The target was a DNA-binding protein from Streptomyces.

Target sequence: MTVMCDGRQTLTTGRAARELELRTGEFELATQLGEVRTVPAGRDDRPGGAGSLGRRRVPAAEIARLQAEPGFPEALRGRIRAVSTTEAAALMGVGPGRVLRLTRAGCFGPVRFYVNRYGAVVWLYLASEVTGFAAREPALMRGNTPAAMRVMLDSGQDWRARQWRSRRVAQLMGQTDDPWESAAVIAAVLPPEELASVAEDPLERSLLRRLRPTLASVITVTPAARESFERVVTAEEFDEVLWYRVNLSRGLERARREDPGRLRTPAATASTTRPGQPPSFLNSPSWTTETSILPSRS

Starting minibinder sequence: MSRRKKIRRIFYLATKTFFLFVYLLQFKEKKAKQEADDDNNDDMSEEDKEAKRKENREYVEFHIRKLEELIQILRDAIADYNA

Folding the sequences together gives this model.
């Protein structure tokens, strides 16, 4: 036992990773998947603070709990094992091309990604989800792609990024009870122009920017890598954008109702001459047609 | 399952349901237009036209079944959250 057991004591993420015998990437994934519980580093209610989704710490009791599990540390590592397309193919007993088809069709999605210096996105999958999918869907492991999937793939669909985004949004929403932070999670995946059209009040937009969580800690050293990173973390397809616009609009309505004083509590803005207003598309979305519920980008 | 985890699961399921539903609506609209164009195509046999219509119907029916399954799972998750 290398950690003093005090139920109120917390460790930094770096120290927690060392105590759990995890590499930095493994620890990050473990926290995102909920295998390692985290708490805010202190409620940051100060003006300009990042809220509870910012800096996180690990309770010493959580470290002790995990260290006491049968099979530690290998069992923990096994639950968070992330694999490449090639490794996923080996686990499923199929070729890598089939893994590509299944993931592009959205049958299972990635848990993690990185971007190389040339801007190629490398997707990683949870080993247990891969093996679980293969066990549940043996018919998809061999033979012809079902007609339903074949049509989707022939149209050029690729759901890997949106599956990752939806997972990440869900993970972050599960870390907060603050309705403004929940709205900020949704805002973080919207293009800036879409965010501005939903959150028309500049005070609200400023708050959402301050509360914006880190979606992914991916190193991008070249312009190509930064461009690819932004394409992964930002929703671009009209149905996904519509989904997040609707959810942001409802999230802002909830936040205004449940915590109306949040905009008045920060000392940051002296020129609040206009009240926050709901997004205009909730009242009369002109870009929605009778044959489509998705927003017009034109 | 904690309240936070239940909300996360509900949101994730709702997102998947919405994406599938909208994709299916777009597919149905696109294929209806394609079928109308094919009906006027003298280079296609009636057997080929009907085979494409059948494939489109099977595609729609398969995804409707998947959507119904997702909706039921979502209803169960909401009921569990509210209990």
């Amino acid at each position: 036992m290398t950690v003093m057991c005090d139920g109120r004591q917390t460790l930094t993420t770096g120290r927690a990773a060392r105590e759990l015998e995890l590499r930095t990437g493994e620890f990050e994934l473990a926290t995102q998947l909920g295998e390692v519980r985290t708490v805010p580093a202190g409620r940051d209610d100060r003006p300009g603070g990042a809220g509870s989704l910012g800096r996180r710490r690990v309770p010493a009791a959580e470290i002790a709990r995990l260290q006491a599990e049968p099979g530690f540390p290998e069992a923990l590592r096994g639950r968070i094992r992330a694999v490449s397309t090639t490794e996923a193919a080996a686990l499923m007993g199929v070729g890598p091309g089939r893994v590509l088809r299944l993931t592009r069709a959205g049958c299972f999605g990635p848990v993690r990604f990185y971007v190389n210096r040339y801007g190629a996105v490398v997707w990683l999958y949870l080993a247990s989800e891969v093996t679980g999918f293969a066990a549940r869907e043996p018919a998809l492991m061999r033979g012809n792609t079902p007609a339903a999937m074949r049509v989707m793939l022939d149209s050029g669909q690729d759901w890997r990024a949106r599956q990752w985004r939806s997972r990440r949004v869900a993970q972050l929403m599960g870390q907060t009870d603050d309705p403004w932070e929940s709205a900020a999670v949704i805002a973080a995946v919207l293009p800036p122009e879409e965010l501005a059209s939903v959150a028309e009040d500049p005070l609200e937009r400023s708050l959402l920017r301050r509360l914006r969580p880190t979606l992914a800690s991916v190193i991008t050293v070249t312009p190509a890598a930064r461009e690819s990173f932004e394409r992964v973390v930002t929703a671009e397809e009209f149905d996904e954008v519509l989904w997040y616009r609707v959810n942001l609009s409802r999230g802002l309505e909830r936040a205004r109702r449940e915590d109306p004083g949040r905009l008045r509590t920060p000392a940051a803005t002296a020129s609040t001459t206009r009240p926050g207003q709901p997004p205009s598309f909730l009242n009369s979305p002109s870009w929605t047609t009778e044959t489509s519920i998705l927003p017009s980008r034109s | 399952m904690s309240r936070r985890k239940k909300i996360r699961r509900i949101f994730y399921l709702a997102t998947k349901t919405f994406f599938l539903f909208v994709y299916l609506l777009q597919f149905k609209e696109k294929k209806a237009k394609q079928e109308a164009d094919d009906d006027n195509n003298d280079d296609m046999s009636e057997e080929d036209k009907e085979a494409k219509r059948k494939e489109n119907r099977e595609y729609v029916e398969f995804h409707i079944r998947k959507l119904e399954e997702l909706i039921q799972i979502l209803r169960d998750a909401i009921a569990d959250y509210n209990a």

All structures and effects on binding described here came from computational prediction, not from laboratory measurement.

In the first trial, the binder mutation Phe19→His was predicted to bind worse than the starting sequence. Phe19, in the binder's first helix, had rested against target Trp159, Arg162, Glu240 and Trp243, whereas the histidine variant could not be placed reliably on the target. A smaller, more polar ring was probably a poor partner for the tryptophans.

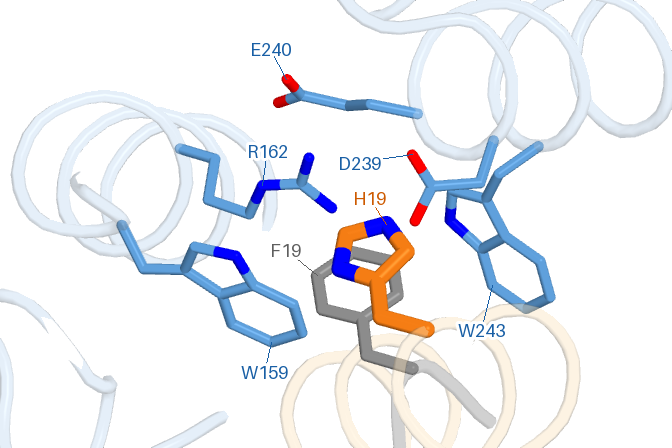
Phe19→His, with the old side chain in gray, the new one in orange, and target Trp159, Arg162, Asp239, Glu240 and Trp243 in blue. Only one of the repeated predictions is pictured each time, with dashes for its possible hydrogen bonds; the text goes by what most predictions agree on, which may be fewer bonds.

Phe19→Tyr weakened predicted binding to the target. Tyrosine kept the aromatic ring and added only a hydroxyl, yet no dependable binding geometry emerged. The site may have lacked room for that group, or a hydrogen-bond partner to offset its removal from water.

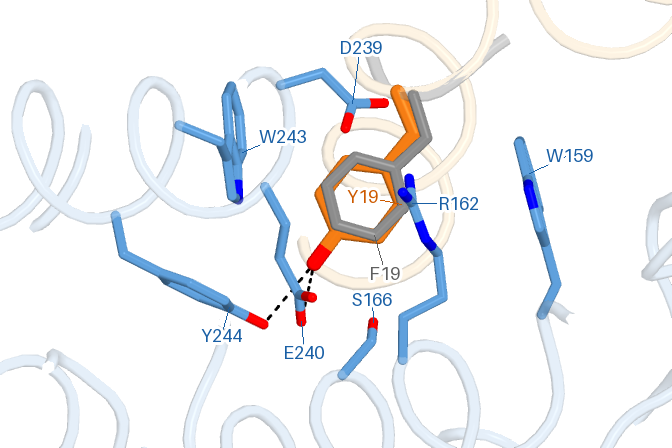
Phe19→Tyr, shown among target residues including Trp159, Arg162, Ser166, Glu240 and Trp243.

In the modelled complex, the Phe11→Leu/Gln26→Asp variant bound less favorably than the parent sequence. Toward opposite ends of the first helix, Phe11 had covered target Val169, Ala170 and Met173, and Gln26 had touched target Phe238. The variant's placement was uncertain, and either reduced nonpolar surface at position 11 or a new charge at position 26 could have been responsible.

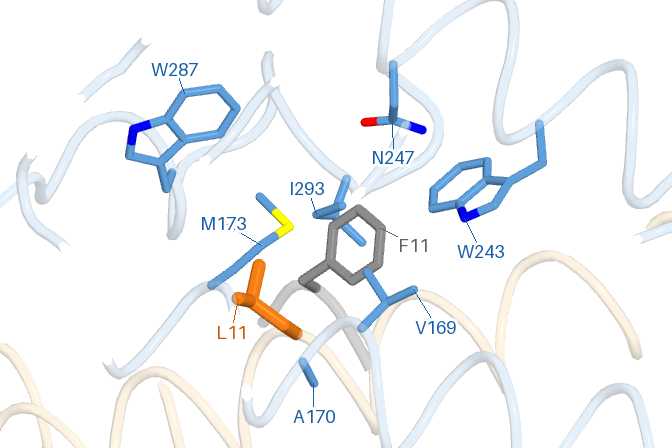
Phe11→Leu, shown with target residues including Val169, Ala170, Met173 and Asn247.

Carrying Phe62→Trp, the binder was expected to attach more firmly. This second-helix position had contacted target Ala148, and the larger indole also reached target Met149, while the binder shifted and brought its Leu70 against target Pro295. Broader nonpolar contact was a plausible cause of the gain. The variant became the parent sequence.

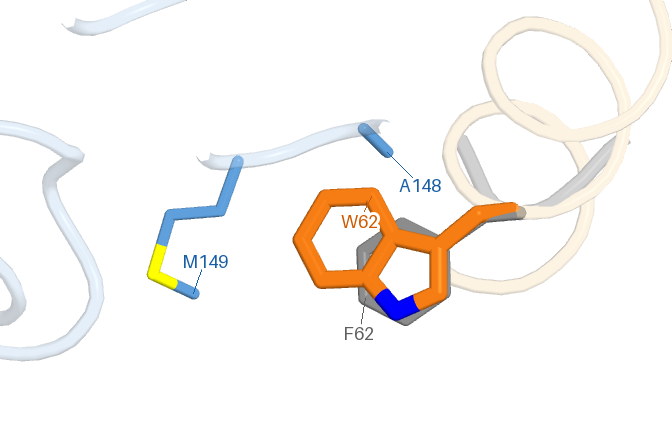
Phe62→Trp beside target Ala148 and Met149, with the old binder superimposed on the new pose.

Versus this parent sequence, Phe19→Ile/Glu69→Ser was predicted to bind far worse, and it gave no trustworthy arrangement of the complex. Glu69, in the second helix, had only grazed target Pro295 and Arg297. Given the earlier trials at position 19, exchanging its flat ring for a branched aliphatic chain was the likelier cause, although the mutations were not tested apart.

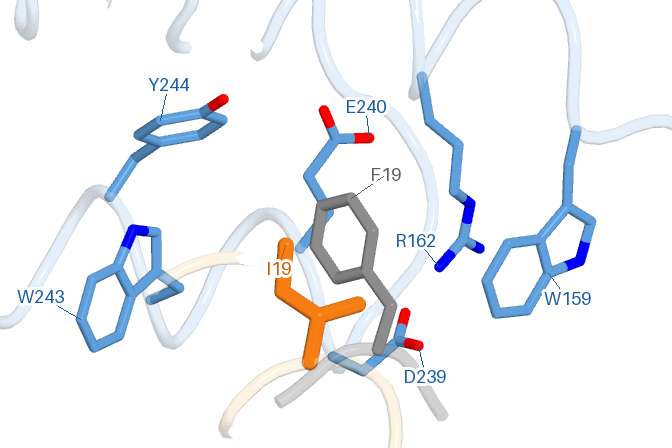
Phe19→Ile, shown with target residues including Trp159, Arg162, Glu240 and Trp243.

Ile7→Arg/Arg8→Glu greatly strengthened computed binding. In the first helix, Ile7 had made no lasting contact, but Arg7 formed a salt bridge with target Asp177. Glu8 lay against target Ala170 and Gln171, as Arg8 had. Elsewhere, binder Lys5 gained a hydrogen bond to the backbone of target Leu33 and binder Phe11 reached target Asn247, although the contacts with target Met149 and Pro295 disappeared. The salt bridge may have anchored the helix, and Glu8 may have eased repulsion within a very basic stretch of the binder, but their contributions could not be separated. Both mutations were carried forward.

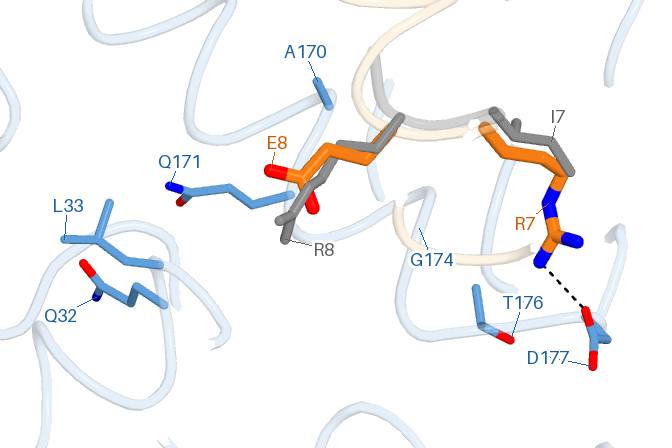
Ile7→Arg/Arg8→Glu, shown with target residues including Leu33, Ala170, Gln171 and Asp177.

In the predicted complex, the Phe27→Leu variant bound about as favorably as the parent sequence. As the binder shifted, this first-helix side chain moved from target Val151 to Ala148. Binder Lys30 gained contact with target Met152, while binder Trp62 lost its contact with target Ala148. These and other exchanges apparently balanced, and the parent sequence was retained.

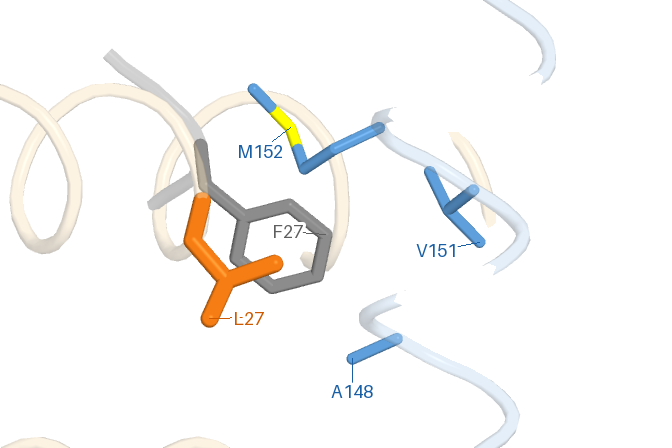
Phe27→Leu beside target Ala148, Val151 and Met152.

With Thr15→Asn, the binder was expected to attach far less firmly. Thr15, midway along the first helix, had nestled against target Ser166 and Trp243 and formed a hydrogen bond with the latter. Asn15 formed hydrogen bonds with both, so the contacts alone did not explain the loss. The binder also moved, possibly because the longer, more polar amide fitted poorly in a confined space.

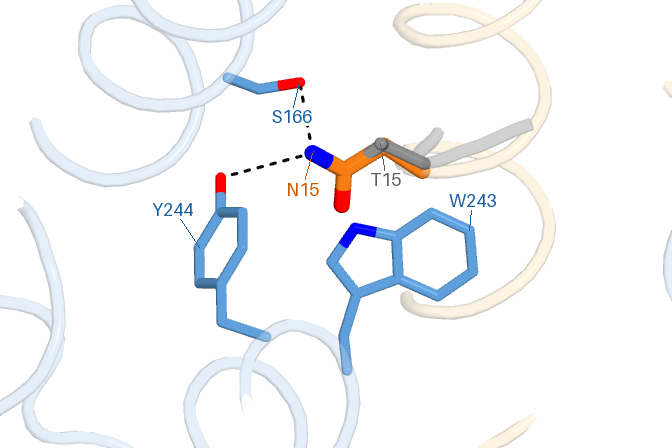
Thr15→Asn beside target Ser166, Trp243 and Tyr244.

Compared with the parent sequence, Phe19→Pro/Lys30→Gln was predicted to bind far worse. Pro19 touched target Asp239 and Trp243 but gave up Trp159, Arg162 and Glu240. Farther along the helix, Gln30 lost the lysine's faint contact with target Ser155. Proline both removed the aromatic ring and lacked the backbone amide hydrogen that supports a helix, making it the more probable, though unproven, source of the damage.

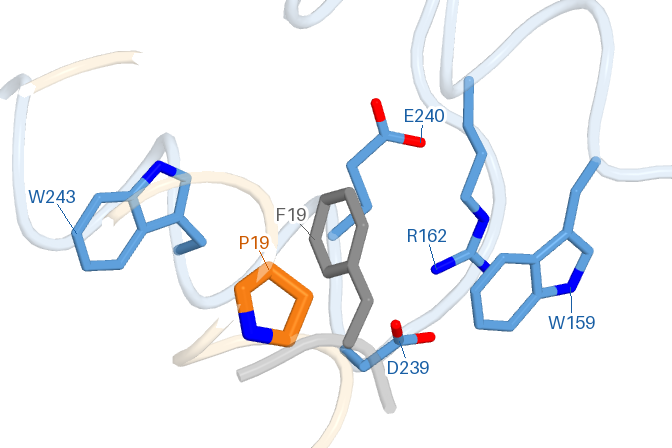
Phe19→Pro, shown with target Trp159, Arg162, Asp239, Glu240 and Trp243.

Phe11→Ile/Ala14→Ile weakened modelled binding. Of these first-helix residues, Ile11 kept contact with target Ala170 and Met173 but no longer reached Val169, Tyr244 or Asn247, and Ile14 simply met target Trp243 as alanine had. The accompanying shift also placed binder Glu69 near the like charge of target Glu137. The result agreed with a preference for a large ring at position 11, although crowding at position 14 could not be excluded.

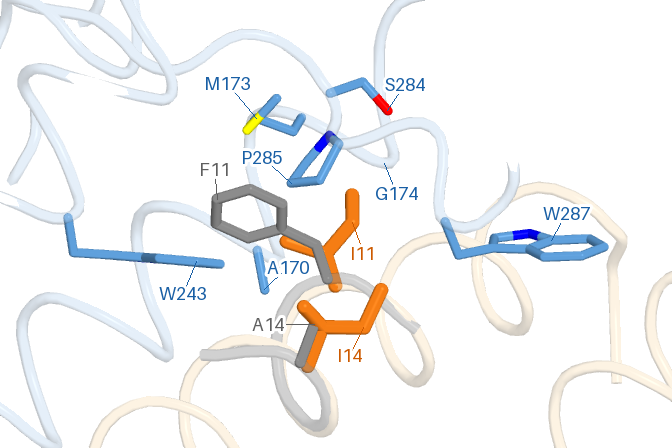
Phe11→Ile/Ala14→Ile, shown with target residues including Ala170, Met173, Gly174 and Trp243.

In the computed complex, the Arg4→Ser variant bound about as favorably as the parent sequence. Near the start of the first helix, Arg4 had formed a salt bridge with target Asp177 and a hydrogen bond to the backbone of target Gln175, but it had also sat near the positive charge of target Arg56. Ser4 instead formed a hydrogen bond to the backbone of target Gly174. Relief of repulsion may have offset the lost attraction, especially with binder Arg7 still paired to Asp177. The mutation was not kept.

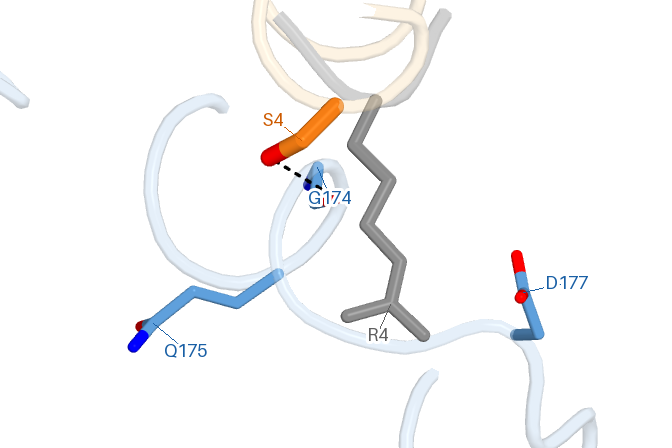
Arg4→Ser beside target Gly174, Gln175 and Asp177.

Carrying Lys16→Gln/Phe27→Leu, the binder was predicted to attach more firmly. In the first helix, Lys16 had only brushed target Gln163, whereas Gln16 formed hydrogen bonds with target Gln163 and Ser166. Leu27 again traded target Val151 for Ala148, and binder Lys30 settled against target Val151 and Met152. Because Phe27→Leu alone had made little difference in the same background, the gain pointed to position 16, acting alone or together with Leu27. Either the new amide or the removal of lysine could have mattered. Both mutations entered the parent sequence.

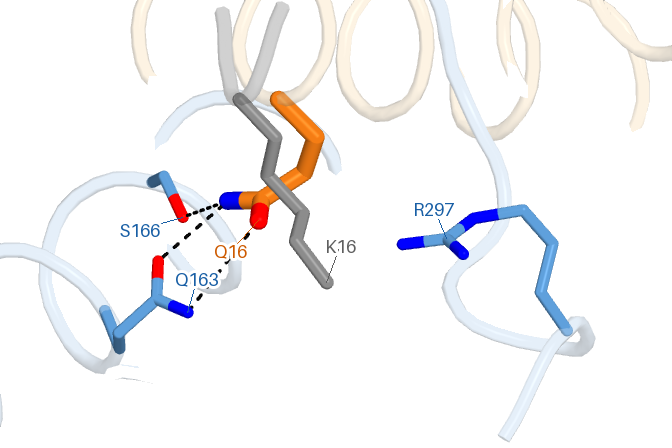
Lys16→Gln, shown with target Gln163, Ser166 and Arg297.

Versus the updated parent sequence, Lys31→Ile was predicted to bind better. Lys31, late in the first helix, had no persistent partner, but Ile31 lay against target Ala148. In the adjusted complex, binder Leu27 reached target Met152, binder Glu55 formed a hydrogen bond to the backbone of target Ala147, and binder Arg4 recovered the salt bridge to target Asp177 lost in the preceding trial. A hydrophobic side chain probably suited this nonpolar patch better than a charged one, and it was carried forward.

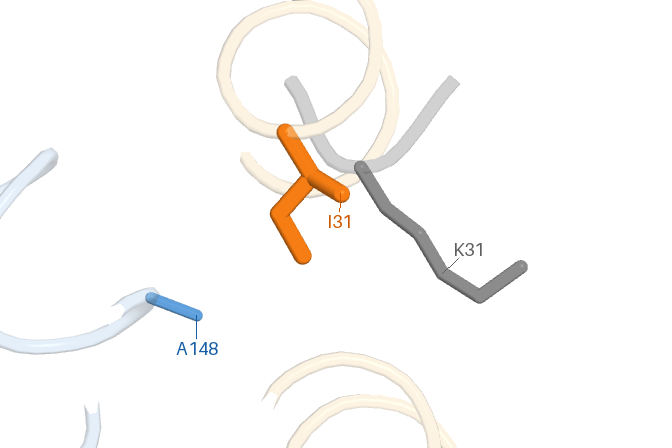
Lys31→Ile beside target Ala148.

Thr15→Ser/Lys30→Arg left predicted binding essentially unchanged. Ser15 stayed against target Trp243 but redirected its hydrogen bond to target Ser166, while Arg30 preserved the contacts with target Val151 and Met152 and added Ser155. Unless the two effects cancelled, comparison with Thr15→Asn suggested that small size mattered more at position 15 than any particular hydrogen bond. Neither mutation was retained.

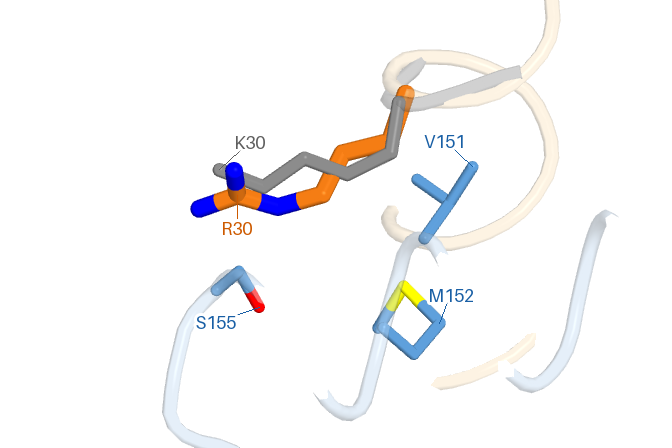
Lys30→Arg beside target Val151, Met152 and Ser155.

In the modelled complex, the Gln16→Ala variant bound about as favorably as the parent sequence. The binder shifted, the hydrogen bonds to target Gln163 and Ser166 vanished, and alanine made no stable contact in their place. Those bonds therefore seemed dispensable. The earlier benefit may instead have come from removing a positive charge near the target helix bearing Arg162 and Arg167. The parent sequence kept Gln16.

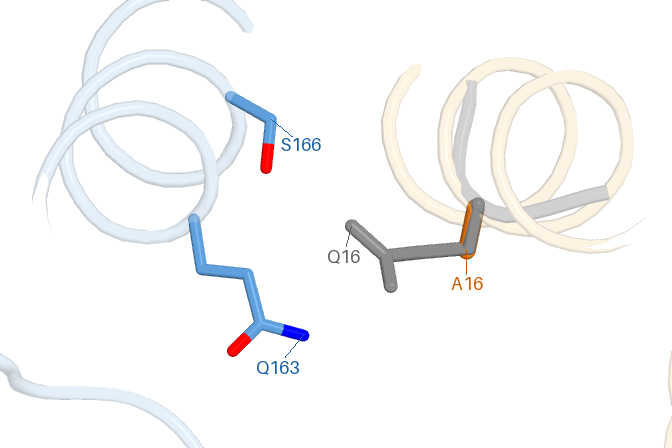
Gln16→Ala beside target Gln163 and Ser166.

The best design overall carried Ile7→Arg/Arg8→Glu/Lys16→Gln/Phe27→Leu/Lys31→Ile/Phe62→Trp. It was predicted to bind far better than the starting sequence, and its interface was modelled with confidence.

Final sequence: MSRRKKRERIFYLATQTFFLFVYLLQLKEKIAKQEADDDNNDDMSEEDKEAKRKENREYVEWHIRKLEELIQILRDAIADYNA

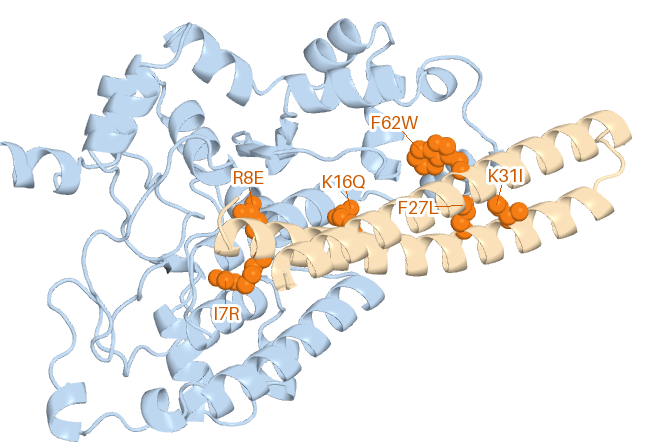
The whole final complex, with the target in pale blue, the binder in pale orange, and side chains that differ from the start as orange spheres.

Taken together, the predictions favored a binder whose first helix presented an aromatic face to the target. Binder Phe19 lay among target Trp159, Arg162, Glu240 and Trp243, and binder Phe11 covered target Val169, Ala170 and Met173. Between them, position 15 suited a small side chain, threonine or apparently serine, against target Trp243, while position 16 accepted neutral glutamine or alanine. Near the start of the helix, the favored combination was Arg7, paired with target Asp177, alongside Glu8, and in that setting position 4 did not need a charge.

At the other end of the interface, the predictions favored hydrophobic side chains: binder Ile31 against target Ala148, either leucine or phenylalanine at binder position 27, and Trp62 on the second helix, which finished against target Glu137 and Leu140. They argued against lysine at binder position 31 and probably at 16, against asparagine at position 15, and against every variant tried that replaced Phe11 or Phe19, even when the change was as modest as Phe19→Tyr.